# Side-chain requirements of a minibinder against GCN5

The target was an N-acetyltransferase GCN5, represented by a sequence that may cover a single domain of the protein. Its binding site was a surface of helices and loops on which basic side chains lay among tyrosines, methionines and small polar residues.

Target sequence: MKNLNLLINKLYSKNHNEAYKTFLFLENESLKSNITYCFFDSFLEMIDNENSYIRTRGLLLISANAQWDIDNKIEINIDSILSHIVDKKPSVSRMFIKSIPNITKYKENLINRIKMELSNADISIYNNNMKPLVEKDINDTLSNIS

Starting sequence of the 94-residue binder: QKENKEEAKKFKKFIKEFVKKKGNIELPDFVFEVLDEYIKNGLTKEVVKALEAVYEDQFDDDAPSSDNKALKELKKEIKKFIEEQKAKYKKQNQ

Computed backbone of the complex, before any changes:
């Protein structure tokens, strides 16, 4: 627990190698156990960050903790979380969309809402070269959650 | 297109080895996805557009700071590759 607090702080490190190594470790541990779930609110705070790399880390850690979310925090915060399907930064959108099966696998009551947000995503905000890439990610993810 | 596909395979291998040797480089798999499409379908307009889109998105102002020398070097190599493929595509379709 105390060691995890230090690791959570490292997700914001100005040293990108440290922050990324910490993220990879925490994501892997989250997929295996509930050990990071007590920091869910910290991950939520990350998704509002001005830096796109920090937003992505928060979204992926939320997705990785979906099976442990016994407090239904994903559902409570669903509007904020799903707004990142069309994040202002395409790379955040694409990484989050690809992680969505981690959520729908364990949150059956959210599947219809998530499918609707994916299907209705307004990708016209992205440039013409990026739109096809995001559209493909959406369609691939819709196939994976059906 | 055989020679073009082989060039893409070599560049994908170069990136993998570069990342492995330099350690924890924060590089999402989007470049590899486009290179896999290049290897499968050859040098097409769609591949060129996808390479440019992924490069511009991935290496914008939010990208890791100047203190990541390895990432800067990789950025230069990817940009160089993209410009070479753009030029090759234009020449082949004149």
């Amino acid at each position: 627990m105390k060691n995890l607090n230090l690791l959570i702080n490292k997700l914001y490190s100005k040293n990108h190698n440290e922050a990324y190594k910490t993220f990879l470790f925490l994501e892997n541990e989250s997929l295996k156990s509930n050990i990071t779930y007590c920091f869910f609110d910290s991950f939520l705070e990350m998704i509002d960050n001005e830096n796109s790399y920090i937003r992505t880390r928060g979204l992926l850690l939320i997705s990785a903790n979906a099976q442990w979310d016994i407090d239904n925090k994903i559902e409570i915060n669903i509007d904020s979380i799903l707004s990142h399907i069309v994040d202002k930064k395409p790379s955040v959108s694409r990484m989050f969309i690809k992680s969505i099966p981690n959520i729908t696998k364990y949150k059956e009551n959210l599947i219809n809402r998530i499918k609707m947000e994916l299907s209705n995503a307004d990708i016209s905000i992205y440039n013409n070269n990026m739109k096809p890439l995001v559209e493909k990610d959406i369609n691939d993810t819709l196939s994976n959650i059906s | 297109q055989k020679e073009n596909k082989e060039e893409a395979k070599k560049f994908k291998k170069f990136i993998k080895e570069f990342v492995k040797k330099k350690g924890n480089i924060e590089l999402p798999d989007f470049v590899f996805e486009v290179l896999d499409e290049y290897i499968k379908n050859g040098l097409t307009k769609e591949v060129v557009k996808a390479l440019e889109a992924v490069y511009e998105d991935q290496f914008d102002d939010d990208a890791p700071s100047s203190d990541n020398k390895a990432l800067k070097e990789l950025k230069k190599e990817i940009k160089k590759f993209i410009e070479e493929q753009k030029a090759k595509y234009k020449k082949q379709n004149q």

In the starting complex, the binder's second helix lay against target S91, R94, M95 and K98, and its third helix ran from target N129, M130 and L133 toward K89 and P90. Binder loops covered the region around target H16, Y20, S52 and Y53.

All structures and binding effects described here were predicted rather than measured. Each variant was made by editing the working design, the best binder up to that point, and was compared with it.

## 1. K49→N

The predicted effect of K49→N was positive. This third-helix residue rested against target N129 both as lysine and as asparagine, while binder N24 drew away from target N17. A short neutral amide may have suited the neighbouring asparagine better than a long cationic chain, although no new bond appeared to support that reading. The edit was carried forward.

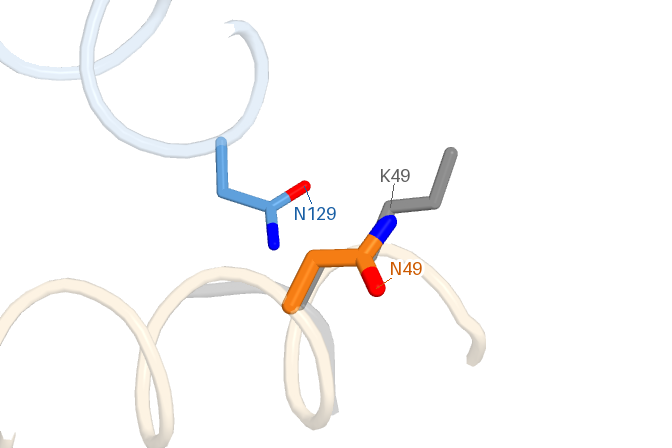
K49→N beside target N129, with the old side chain in gray, the new one in orange and target residues in blue. Throughout, dashed lines are the polar contacts of just the one model drawn; the description keeps to bonds found in a majority of the models.

## 2. N24→L

With N24→L, the ranking was essentially unchanged. The loop asparagine had only grazed target H16, N17, Y20 and K21, and leucine merely brushed N17. The position was probably too peripheral for a hydrophobic side chain to bury much surface, and asparagine was retained.

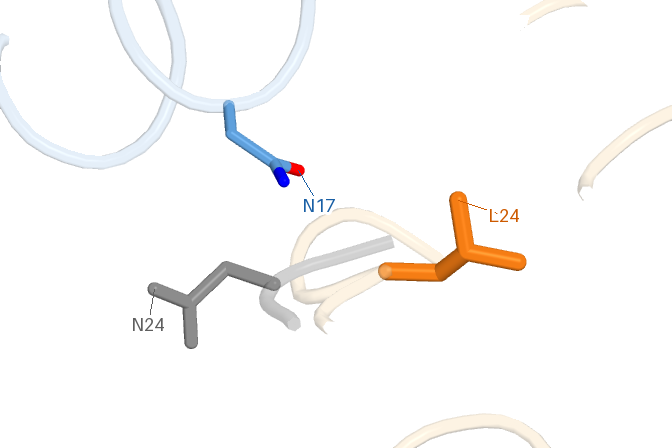
N24→L near target N17, with the old binder superimposed on the new pose.

## 3. A53→F

The A53→F variant ranked far lower than the working design. Alanine in the third helix had fitted against target N129 and M130, whereas the phenylalanine variant could not be placed reliably on the target. A methyl group lets a helix approach its partner closely, and there was probably no room for an aromatic ring.

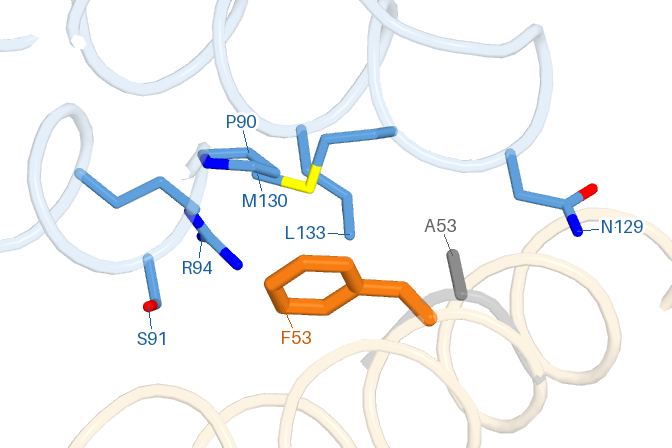
A53→F among target P90, S91, R94, N129, M130 and L133.

## 4. A50→K + V54→S + L71→M

Together, A50→K + V54→S + L71→M had a negative predicted effect. In the third helix, position 50 exchanged its contact with target L133 for one with P132, and position 54 stayed loosely beside target M130 and L133 but no longer reached R94. Position 71, in the fourth helix, skimmed target H16 as before. Binder F30 also lost target M95 and K98. Polar replacements may have been ill suited to the nonpolar patch beside the third helix, but no single edit could be blamed.

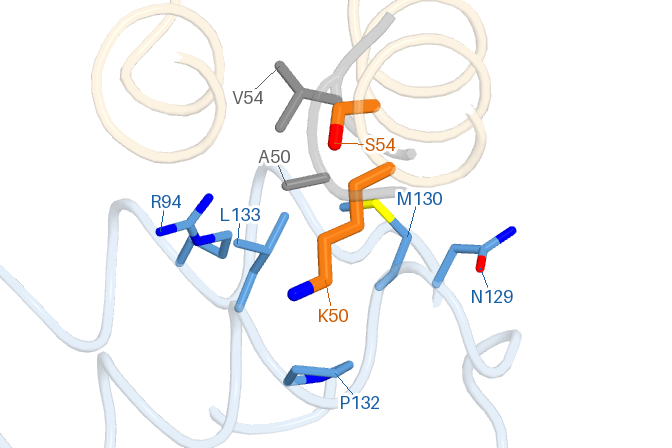
A50→K + V54→S with target R94, N129, M130, P132 and L133.

## 5. D57→S

The predicted effect of D57→S was strongly negative. This third-helix aspartate had formed a salt bridge and a backbone hydrogen bond with target K89, hydrogen-bonded to the side chain and backbone of target S91, and nestled against target P90 and M130. With serine, no dependable binding mode emerged. Being shorter and uncharged, it presumably could not sustain that network.

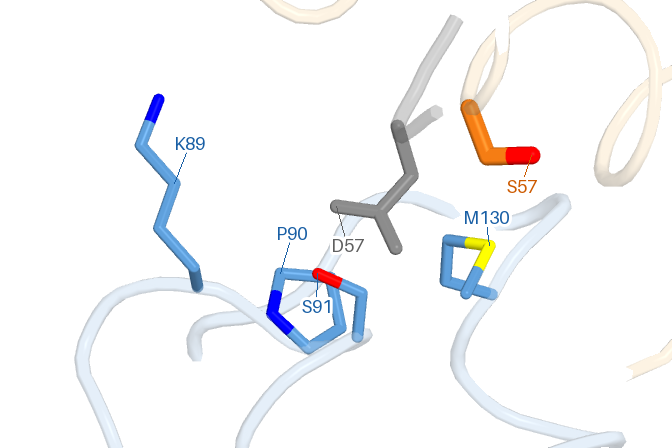
D57→S with target K89, P90, S91 and M130.

## 6. E26→Q

E26→Q placed the variant much lower in the ranking. The loop glutamate had lain against target H16, Y20 and Y53 and formed a salt bridge with target R57. Glutamine kept the tyrosine contacts and a backbone hydrogen bond to H16, but offered R57 only a hydrogen bond. Farther away, binder D57 and D60 lost their salt bridges to target K89. The penalty could therefore have reflected the missing charge, the wider rearrangement or both.

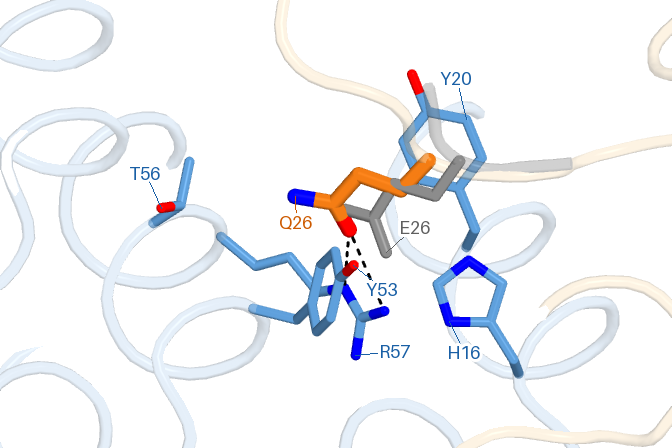
E26→Q with target H16, Y20, Y53, T56 and R57.

## 7. A63→S

The variant carrying A63→S ranked higher and became the working design. Alanine and serine alike made only glancing contact with target Y53, so the contacts did not explain the gain. A hydroxyl can help a loop hold its shape or interact with water, but either role remained conjectural here.

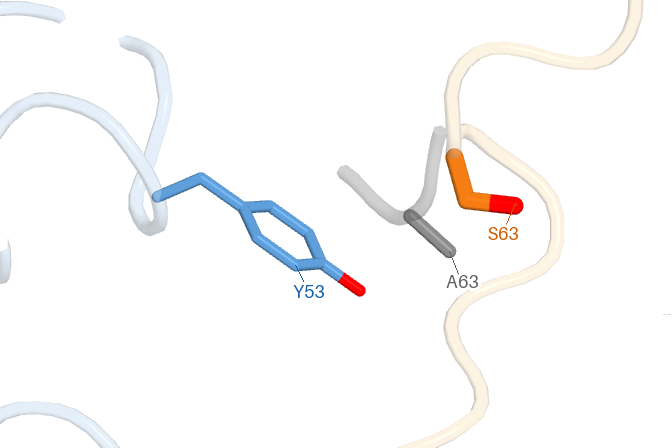
A63→S beside target Y53.

## 8. P64→K

P64→K had a large negative predicted effect. The loop proline had leaned on target H16, whereas lysine found no lasting partner. Proline both restricts the backbone and presents a compact nonpolar ring, and a flexible, charged side chain may have forfeited both advantages.

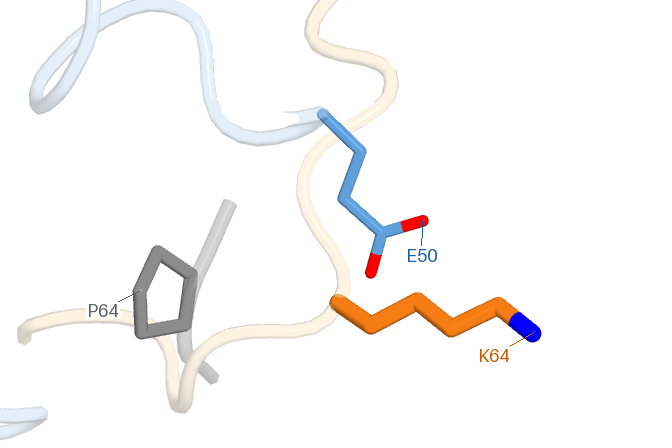
P64→K near target E50, with the old binder superimposed on the new pose.

## 9. D57→F

With D57→F, the binder ranked far lower. Aspartate's bonds to target K89 and S91 gave way to a complex too uncertain to interpret. Phenylalanine could in principle have covered target P90 and M130, but its side chain has neither charge nor a hydrogen-bonding group, which suggested that nonpolar surface alone was insufficient here.

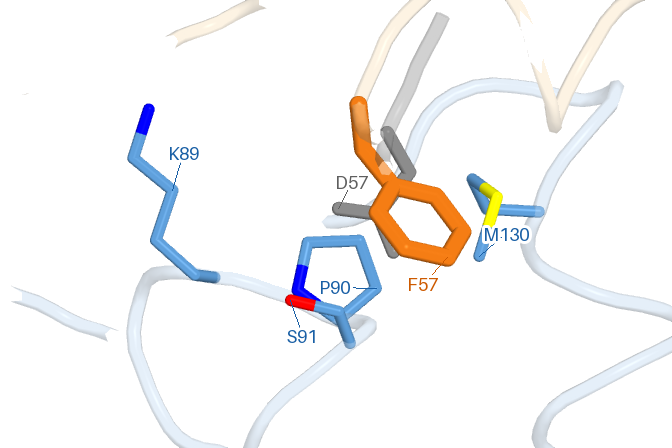
D57→F with target K89, P90, S91 and M130.

## 10. F30→W + N49→Y + N68→V

The combination F30→W + N49→Y + N68→V was strongly negative in its predicted effect. Binder F30, in the second helix, had sat among target S91, R94, M95 and K98, while binder N49 met target N129 and the binder's loop residue N68 met target H16. The variant had no well-defined placement. Crowding by the larger aromatic groups was plausible, but the edits' contributions could not be separated.

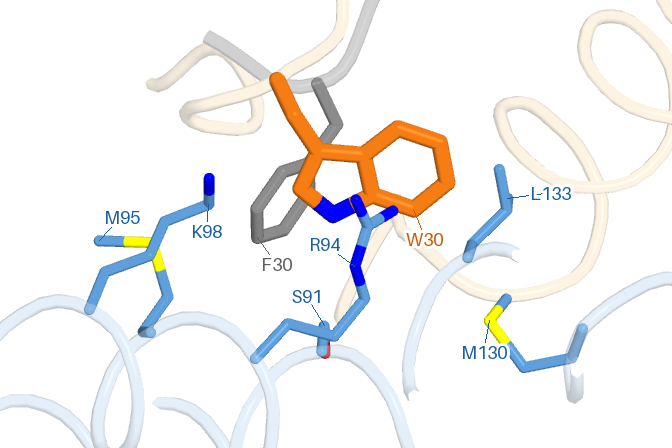
F30→W near target S91, R94, M95 and K98, with the variant superimposed on the earlier design's pose.

## 11. S65→V

The predicted effect of S65→V was roughly neutral. Neither side chain engaged the target consistently from this loop position, which probably explained the tolerance. Binder D62 gained a contact with target N51 without evident benefit, and the working design stayed as it was.

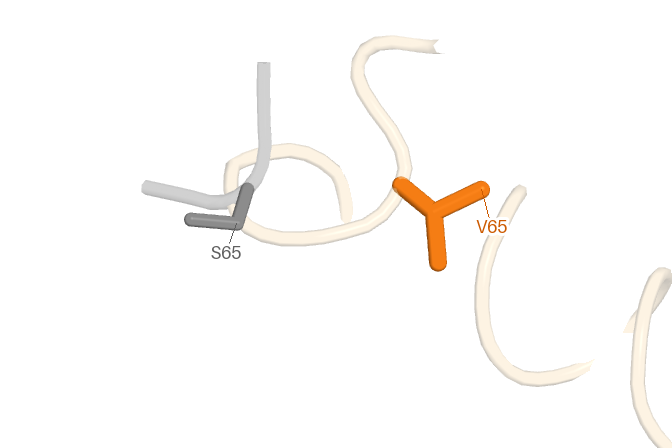
S65→V, with the old binder superimposed on the new pose and no target residue close enough to draw.

## 12. I25→T + E33→D + N49→L

The I25→T + E33→D + N49→L variant ranked much lower. Previously, binder I25 had brushed target Y20 from a loop, binder E33 in the second helix had formed salt bridges with target R94 and K98, and binder N49 had touched target N129. No reliable arrangement was found afterwards. Aspartate keeps glutamate's charge but is one methylene shorter and may have fallen short of the basic pair, although the other edits could equally have contributed.

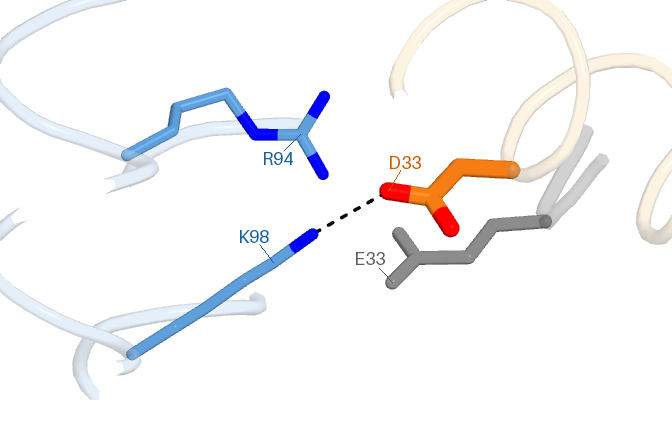
E33→D with target R94 and K98.

## 13. E37→K

For E37→K, the predicted effect was large and negative. Neither residue made persistent contact with the target from this second-helix position. Nevertheless, binder F30 shifted from target M95 and K98 toward M130, and binder N49 lost target N129. Reversing a charge one turn from binder E33 may have made the helix less compatible with the basic surface opposite, an indirect explanation that the contacts could not confirm.

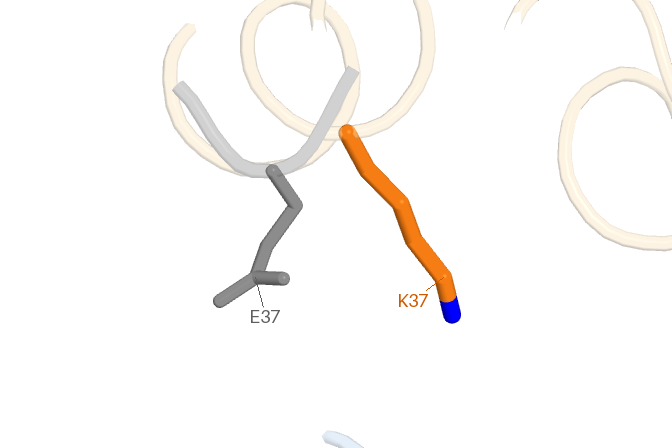
E37→K, with no target residue close enough to draw.

## 14. L27→A + S65→V + A87→K

L27→A + S65→V + A87→K ranked higher, and all three edits entered the working design. At loop position 27, alanine lightly touched target Y20, where leucine had lacked a stable contact. Positions 65 and 87, the latter in the fourth helix, remained off the interface. Binder N68 gained a hydrogen bond to target N17, and binder D57 traded its salt bridge with target K89 for close packing. Binder E26 lost both target Y53 and its salt bridge to target R57.

Those salt bridges thus appeared dispensable in this setting. Since S65→V alone had been neutral, the gain probably involved the other edits or the combination, perhaps through a resettling of the loops.

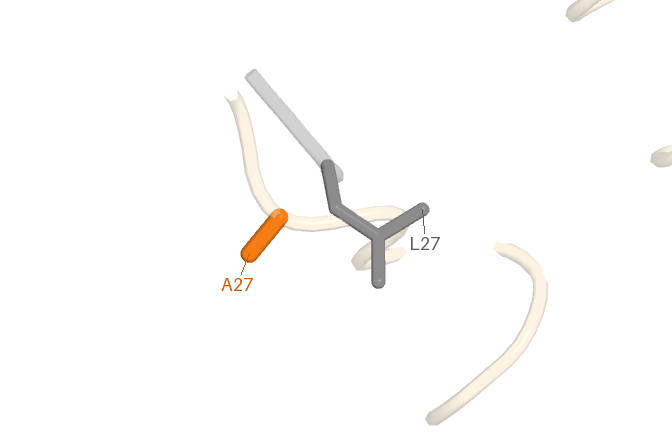
L27→A, with no target residue near enough to be shown.

## 15. D62→Y

D62→Y produced a strongly negative predicted effect. The loop aspartate had hydrogen-bonded to the backbone and side chain of target S52 while lying against target Y53. Tyrosine lost those bonds and only skimmed target H16 and Y53, and binder A50 separated from target L133. This part of the target appeared to favor a compact hydrogen-bond acceptor over a large ring.

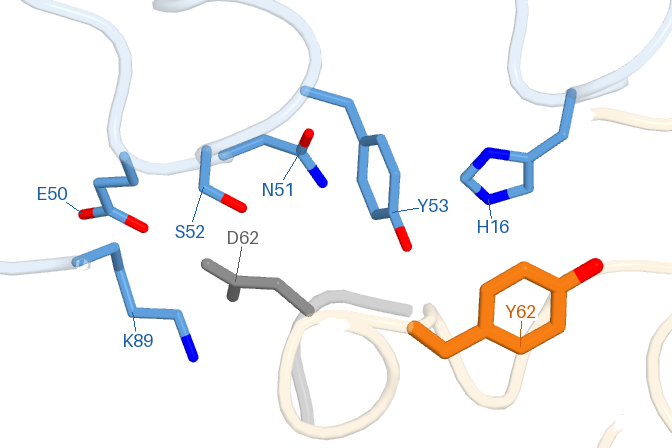
D62→Y with target H16, E50, N51, S52, Y53 and K89.

## 16. V54→T

The V54→T variant ranked lower. Threonine, similar in shape to valine, kept the same marginal contacts with target R94, M130 and L133, but binder D57 lost its packing and backbone hydrogen bond with target K89. As with the earlier variant containing serine here, a hydroxyl may have been unfavorable in largely nonpolar surroundings.

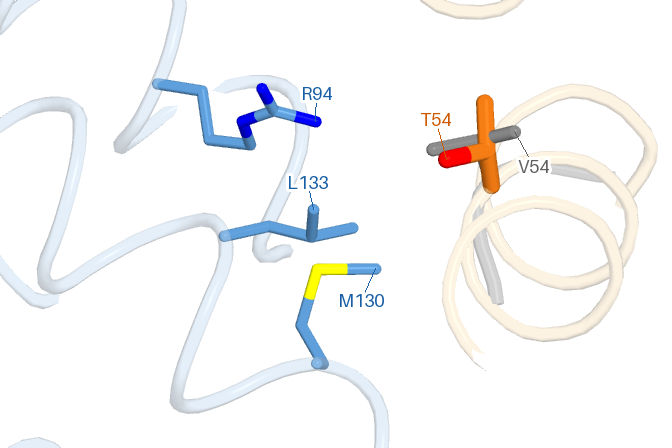
V54→T with target R94, M130 and L133.

## 17. D57→Y

The predicted effect of D57→Y was negative. Tyrosine preserved the packing against target P90, S91 and M130 and hydrogen-bonded to target R94, but gave up aspartate's bonds to target K89 and S91. Binder D61 and D62 formed new salt bridges with K89. These compensations may explain why the penalty was milder than with serine or phenylalanine, although those edits had been made on earlier working designs.

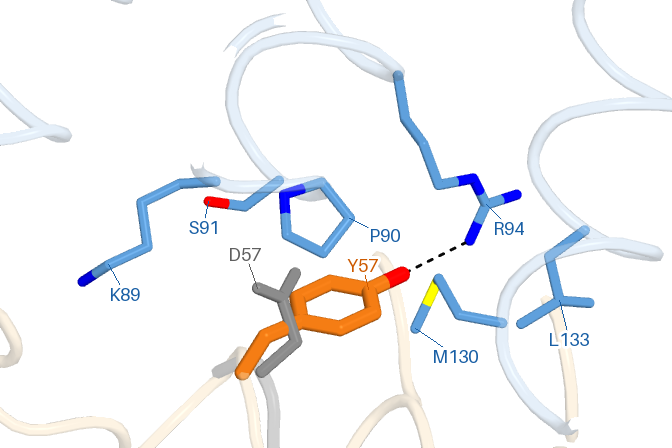
D57→Y with target K89, P90, S91, R94, M130 and L133.

## 18. A27→Q + F30→Q + D62→N

With A27→Q + F30→Q + D62→N, the variant ranked far lower. Binder A27 had grazed target Y20, binder F30 had occupied the patch around target M95, and binder D62 had bonded to target S52. The edited binder could not be positioned with confidence. Loss of the aromatic ring and of the loop's carboxylate were both plausible causes, but neither was isolated.

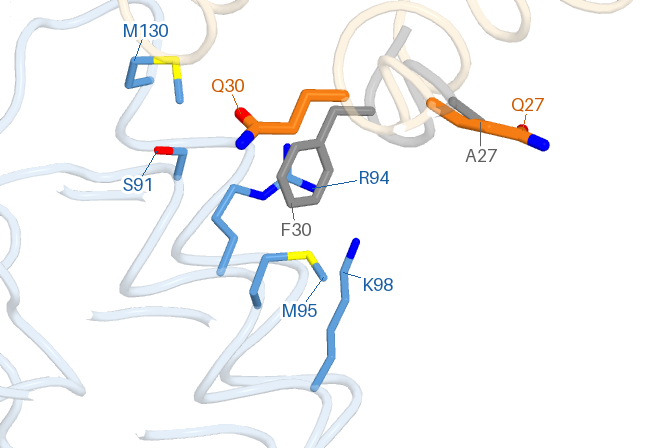
A27→Q + F30→Q with target S91, R94, M95, K98 and M130.

## The final design and the preferences of the site

The best design overall was variant 14, which ranked far higher than the start and carried L27→A + K49→N + A63→S + S65→V + A87→K.

Final sequence: QKENKEEAKKFKKFIKEFVKKKGNIEAPDFVFEVLDEYIKNGLTKEVVNALEAVYEDQFDDDSPVSDNKALKELKKEIKKFIEEQKKKYKKQNQ

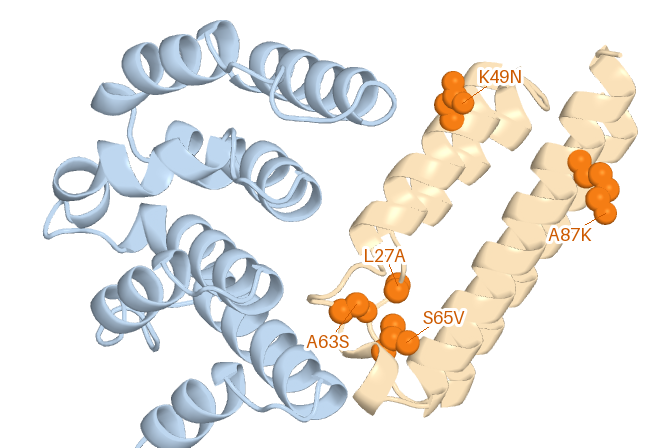
The whole final complex, with the target in pale blue, the binder in pale orange and side chains that differ from the start as orange spheres.

The gains came from edits at the margins of the interface or outside it. At its centre, the predictions favored keeping aspartate at binder position 57, against target K89, P90 and S91, and at binder position 62, against target S52. They also favored a small side chain at binder position 53 beside target N129 and M130, nonpolar valine at binder position 54, and proline at binder position 64 against target H16. Glutamate was preferred to glutamine at binder position 26, even though its salt bridge was absent from the final model.

Binder F30 on the patch around target M95, binder E33 opposite target R94 and K98, and binder A50 against target L133 also carried the modelled interface. The case for an aromatic ring, a long acidic side chain and a small nonpolar one at these respective positions was less certain, because each had been edited only in combination. At the binder's margins, the predictions preferred asparagine to lysine at position 49 and serine to alanine at position 63.

The predictions disfavored bulk where the third helix approached the target, replacement of the hydrogen-bonding aspartates, a hydroxyl at binder position 54, and lysine at binder position 37 or 64. Overall, they favored an acidic binding face built around closely fitting nonpolar side chains.